# Tuning a minibinder against a superinfection exclusion protein

The starting design is a 79-residue minibinder that lays its first strand alongside a strand of its target, a superinfection exclusion protein.

Target: MKLRVWHIPQVPGKPFYISVNDIREAKKVMDILAAYDLFQLENNIKPDFCNTSGVQQWDEQRNEWYDWDIETEDDYFNNVDEYLENDEEIQKFSEELFSQLKGAVG

Starting binder: RRRRRRRWFRIDIAPGWRPSDLLDSTVEGLLELFADAVRDDDPDLSPEEVRAAVRGELDAASARNEDVAAVLLGRLRAQ

Computed backbone of the complex, before any changes:
């Protein structure tokens, strides 16, 4: 299954796309992009900050991208952050990433 | 197979900013993202039906986005 992250660094604007191999990689990419937007704001590289992002999957039959979701035996998820909220390795990655910014901002 | 479900996307605003500080163009852009998600799910809806569905999405917005949802709902009602 083909997956991609879409990210708009400042709404309204054009999406920037990144191909990813799985949803865990998508989450890391989304967090990296959000952190970099915040870094740019905090360091006066850009004057504003309202970004949006999500994940899309490829529909081979319709030849189009559609919004990611997953249905497990017990649950349905369309929120990547919620789906991975109990993934300790991903949470640690995100905490370490954003700690750099909070240290720079204070 | 399974039906497409309600769209989700992450929204971040500047630390320390309130959603009421958002530029009009940003508010309109956010509303259009919700509208696009609705239209992708049901492309035959009229503009009024799209607006009603967007209101439903915003009413269901997560607790993390409640303040942003309120600003967007206020703008949608003014239309």
């Amino acid at each position: 299954m083909k997956l991609r992250v879409w990210h708009i660094p400042q709404v309204p604007g054009k999406p920037f796309y990144i191909s990813v191999n799985d949803i865990r990689e998508a989450k890391k990419v989304m967090d990296i992009l959000a952190a970099y937007d915040l870094f740019q704001l905090e360091n006066n590289i850009k004057p504003d900050f309202c970004n949006t992002s999500g994940v899309q999957q490829w529909d081979e039959q319709r030849n189009e991208w559609y919004d990611w979701d997953i249905e497990t035996e017990d649950d349905y998820f369309n929120n990547v952050d919620e789906y991975l909220e109990n993934d300790e390795e991903i949470q640690k990655f995100s905490e370490e990433l954003f700690s750099q910014l909070k240290g720079a901002v204070g | 197979r399974r039906r497409r479900r309600r769209r989700w996307f992450r929204i971040d605003i500047a630390p320390g900013w309130r959603p009421s500080d958002l530029l009009d163009s940003t508010v309109e852009g956010l509303l259009e993202l919700f509208a696009d998600a609705v239209r992708d799910d049901d492309p035959d809806l009229s503009p009024e039906e799209v607006r009603a569905a967007v209101r439903g999405e915003l009413d269901a917005a997560s607790a993390r986005n409640e303040d942003v949802a309120a600003v967007l709902l206020g703008r949608l009602r003014a239309q």

Binder residues R10, D12 and A14 make backbone hydrogen bonds with target S53, N51 and F49, respectively. The binder's first helix rests T26, L30 and L33 on a patch formed by target I8, V11, C50 and T52. Its arginine-rich opening loop passes target D67 and sets W8 against target M30 and V80.

All structures and binding effects here are computed predictions, not measurements. Each mutant is built on and compared with the best design so far, called the template.

## A14->T + L33->Q

Should I prioritize A14->T + L33->Q when choosing which binders to make? No, predicted binding falls sharply. In the template, A14 lies against target F49, and L33 against target I8 and T52. The mutant cannot be placed reliably. Threonine's branch may crowd the backbone pairing, or polar glutamine may suit the greasy patch poorly.

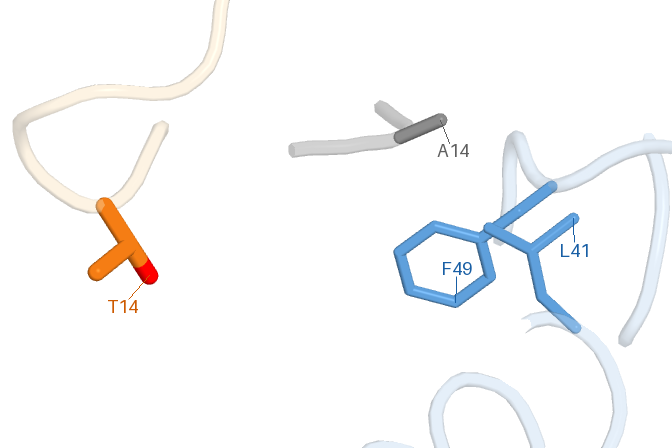
Binder A14->T near target L41 and F49, with the old side chain gray, the new one orange and target residues blue. In every panel, a dashed line is a polar contact in that particular model; the text follows the consensus of the predictions, so the two can differ.

## D12->T

Is binding gained or reduced with D12->T? Reduced, the prediction says. Threonine keeps the strand's backbone bond to target N51, adds another hydrogen bond to it and touches target F49. Elsewhere, binder R6, R7 and F9 lose contacts with target N78, D67 and T52, which may outweigh the local gains.

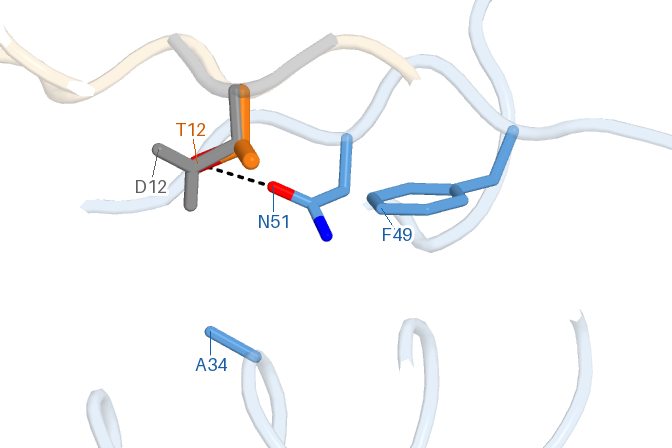
Binder D12->T beside target A34, F49 and N51.

## R10->P

Is R10->P likely to make the binder stickier? No, it is predicted to be far less sticky, with no dependable bound arrangement. R10 forms salt bridges with target D31 and D81, contacts target M30 and pairs with the backbone of target S53. Proline lacks both the charge and the backbone NH, so it probably undoes both kinds of anchoring.

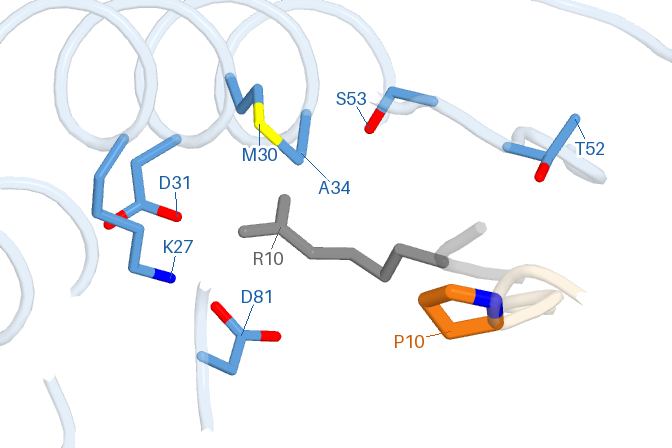
Binder R10->P among target M30, D31, S53 and D81.

## D12->P + S25->R

Is the interaction likely to be reinforced by D12->P + S25->R? No, the modelled interaction is badly undermined, and the binder's placement becomes uncertain. D12 pairs with target N51, while S25 on the helix touches target P12. Proline plausibly interrupts the strand pairing, though the bulky arginine could contribute too.

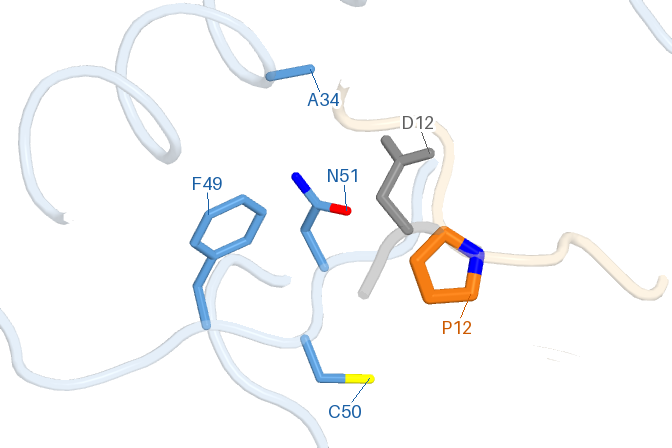
Binder D12->P beside target F49, C50 and N51.

## D40->R

Does D40->R deserve priority? Yes, predicted binding rises. D40, on the first helix, has no lasting target contact, whereas arginine forms a salt bridge with target D67. Binder R7 gives up that partner and gains a backbone hydrogen bond to target N79.

The new bridge seems to outweigh binder D41 approaching the like charge of target D67, and binder W8 leaving target M30. This mutant becomes the template.

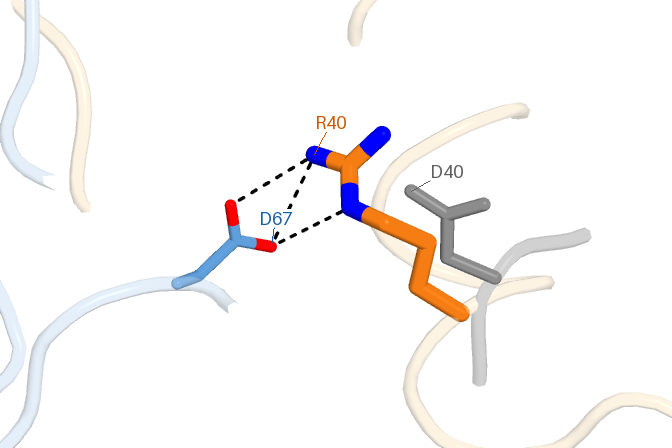
Binder D40->R with target D67.

## P15->Y + L30->F

Is binding gained or reduced with P15->Y + L30->F? Greatly reduced in the prediction, which finds no convincing complex. Loop residue P15 nestles against target L38, F49 and G103, and helix residue L30 against target V11 and C50. Either aromatic replacement may be too large for its site.

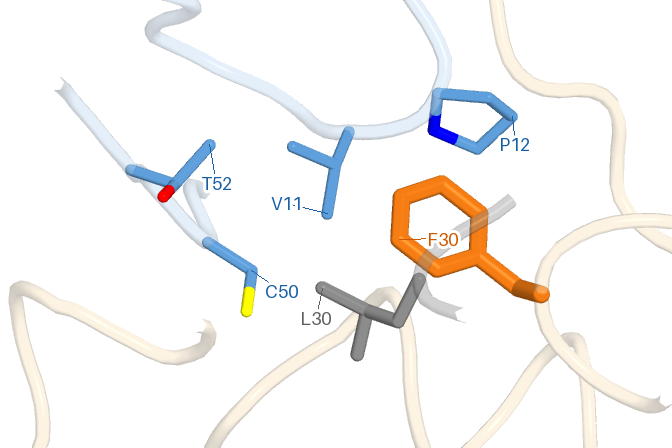
Binder L30->F near target V11, P12, C50 and T52.

## L33->A

Is L33->A likely to make the binder stickier? No, it is expected to be much less sticky, and where it sits becomes unclear. Leucine reaches from the helix to target I8 and T52, a gap alanine is probably too short to fill. Lost hydrophobic packing could also account for the earlier mutant containing L33->Q.

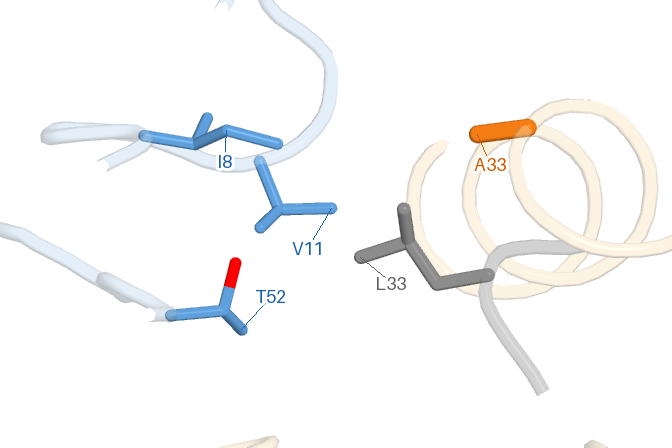
Binder L33->A facing target I8, V11 and T52.

## W17->Y + R40->S

Is the interaction likely to be reinforced by W17->Y + R40->S? No, it is predicted to weaken greatly. Tyrosine lies against target D48 just as tryptophan does, but serine drops the salt bridge to target D67. Binder F9 and I11 also lose their packing against target T52, although W8 and R10 gain hydrogen bonds. The missing bridge is a reasonable suspect, but tyrosine may share the blame.

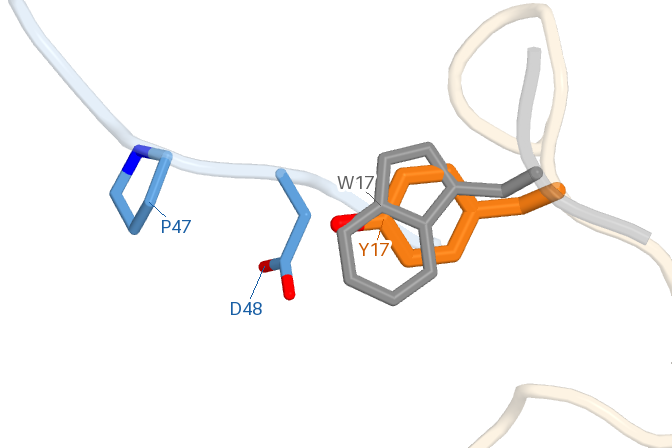
Binder W17->Y beside target P47 and D48.

## D12->N + L33->H

Should I prioritize D12->N + L33->H? No, computed binding drops steeply, leaving no trustworthy complex to inspect. Asparagine could in principle keep D12's backbone bond to target N51. Histidine puts a polar ring where leucine meets target I8 and T52, and the L33->A result makes it the likelier cause.

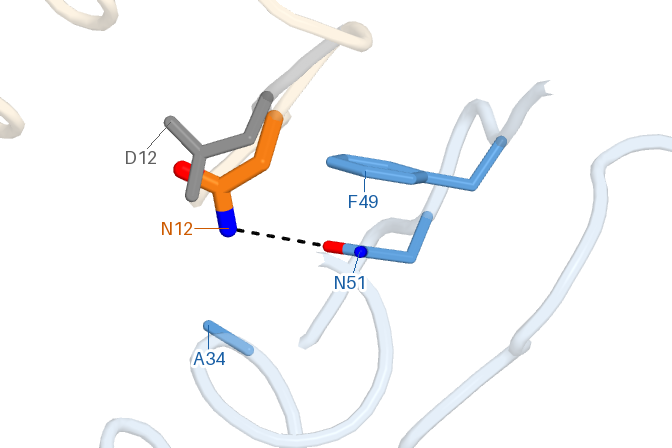
Binder D12->N near target A34, F49 and N51.

## R7->V

Is binding gained or reduced with R7->V? Gained, according to the prediction. In this template, R7 offers only a backbone hydrogen bond to target N79. Valine just grazes target N78, while binder W8 gains packing against target N79. A short, branched residue may steady the loop around the tryptophan. V7 joins R40 in the template.

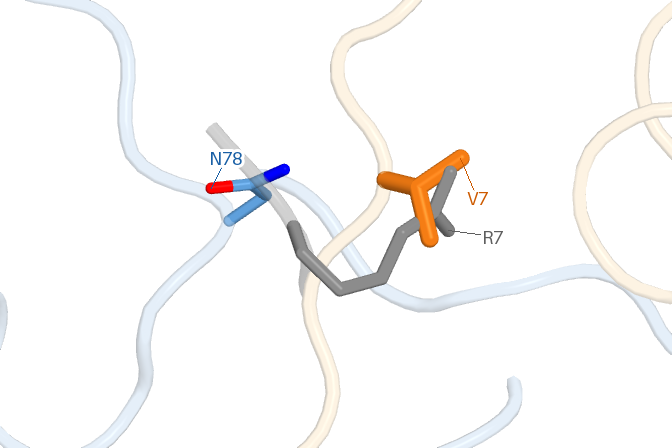
Binder R7->V next to target N78.

## I11->P + A37->M

Is I11->P + A37->M likely to make the binder stickier? No, it is modelled as far less sticky, with no well-defined position on the target. I11 only brushes target C50, N51 and T52, and helix residue A37 hardly reaches target D67. Such light contacts explain little, but proline may distort the binder's pairing strand.

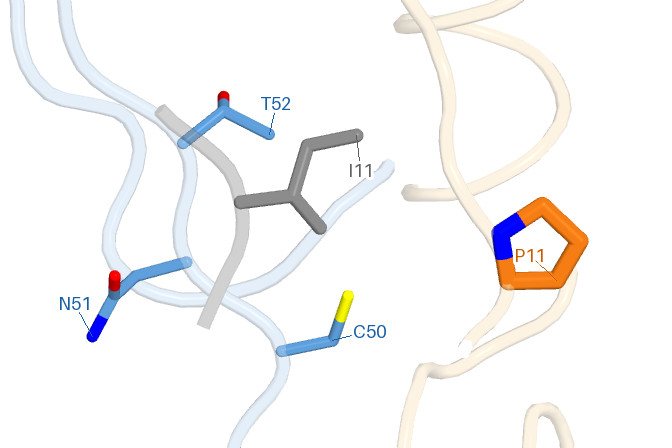
Binder I11->P alongside target C50, N51 and T52.

## D12->F + T26->A

Is the interaction likely to be reinforced by D12->F + T26->A? No, it is severely undermined in the prediction, and no reliable fit emerges. D12 pairs with target N51, while T26 touches target V11 and C50 and hydrogen-bonds to the V11 backbone. Losing threonine's hydroxyl, adding a bulky ring to the strand, or both could be responsible.

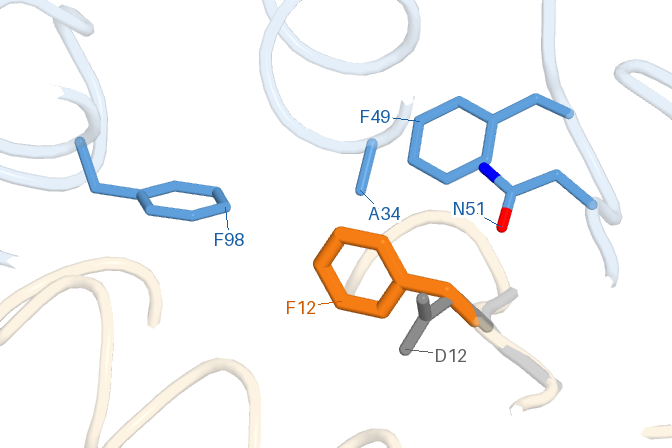
Binder D12->F among target A34, F49, N51 and F98.

## F9->P

Should F9->P move up the list of binders to make? No, expected binding falls. Proline, just before the strand, still meets target W6 as phenylalanine does, but binder W8 loses its hold on target N78 and N79. Proline's restricted backbone may pull its neighbor out of position.

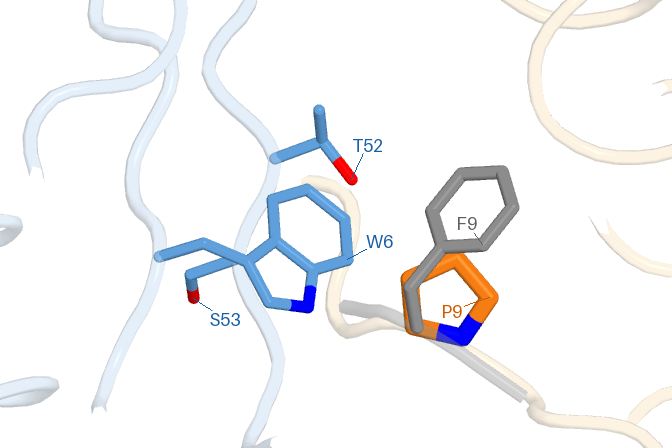
Binder F9->P near target W6, T52 and S53.

## L22->V

Is binding gained or reduced with L22->V? Predicted binding is heavily reduced. Leucine reaches from its loop to target C50, whereas valine only skims target I8. The binder shifts, and its R6, A14 and S25 lose contacts with target N78, D48 and P12. Both side chains are hydrophobic, so leucine's length and shape seem to help seat the binder.

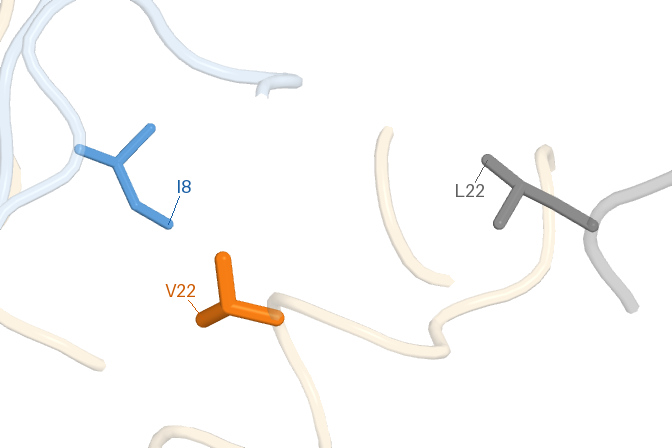
Binder L22->V with target I8.

## W17->R + E66->N

Is W17->R + E66->N likely to make the binder stickier? Yes, it is predicted to be stickier. Arginine keeps tryptophan's packing against target D48, adds a salt bridge to it and hydrogen-bonds to the backbone of target P47. Binder R5 and T26 gain contacts with target Y66 and Q10, while A14 leaves target D48.

Binder position 66, in a loop, has no stable target contact before or after. Arginine is therefore the likelier contributor, though it is not tested alone. Both substitutions enter the template.

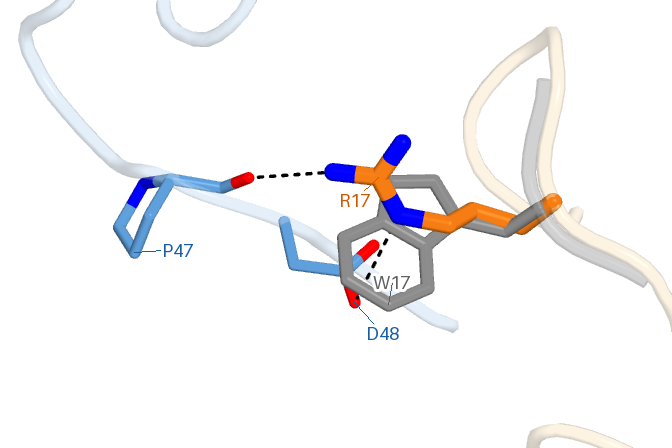
Binder W17->R beside target P47 and D48.

## V7->R

Is the interaction likely to be reinforced by V7->R? No, the computed interaction weakens. Valine lightly touches target N78, while the restored arginine finds no regular partner. Binder W8 loses packing against target M30 and V80, and R17 loses its bond to target P47. This again suggests that position 7 acts by positioning W8.

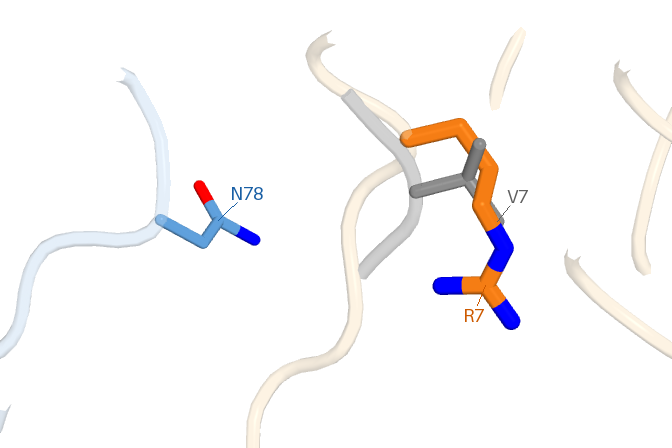
Binder V7->R next to target N78.

## R7->V + W17->R + D40->R + E66->N

The best design carries these four substitutions. Its interface is modelled with confidence, and its predicted binding is far better than the starting design's.

Final binder: RRRRRRVWFRIDIAPGRRPSDLLDSTVEGLLELFADAVRRDDPDLSPEEVRAAVRGELDAASARNNDVAAVLLGRLRAQ

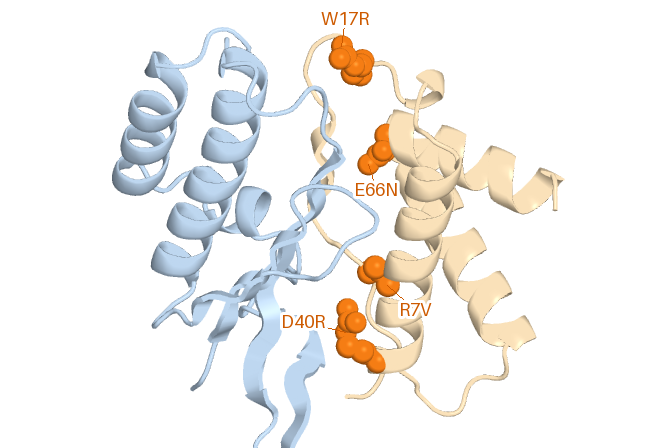
The final complex, with the target pale blue, the binder pale orange and side chains that differ from the start as orange spheres.

## What this target wants

The predictions favor a binder whose residues 10 to 14 pair with the target backbone from F49 to S53, with R10 reaching target D31 and D81. Aspartate is preferred to threonine at binder position 12, despite threonine's extra local contacts.

Beside that strand, they favor leucines at binder positions 22 and 33, covering target C50, I8 and T52. Binder A14, P15, T26 and L30 also look worth keeping, although they are only changed in double mutants.

Around the edges, the favored design offers R40 to target D67 and R17 to target D48. Positive charge appears useful where it has an acidic partner. At binder position 7, where it no longer does, valine is preferred, perhaps because it helps W8 stay against the target.

The predictions argue against proline at binder positions 9 to 12 and against shortening L22 or L33. With less certainty, they also discourage polar residues at position 33 and aromatic rings at positions 15 and 30.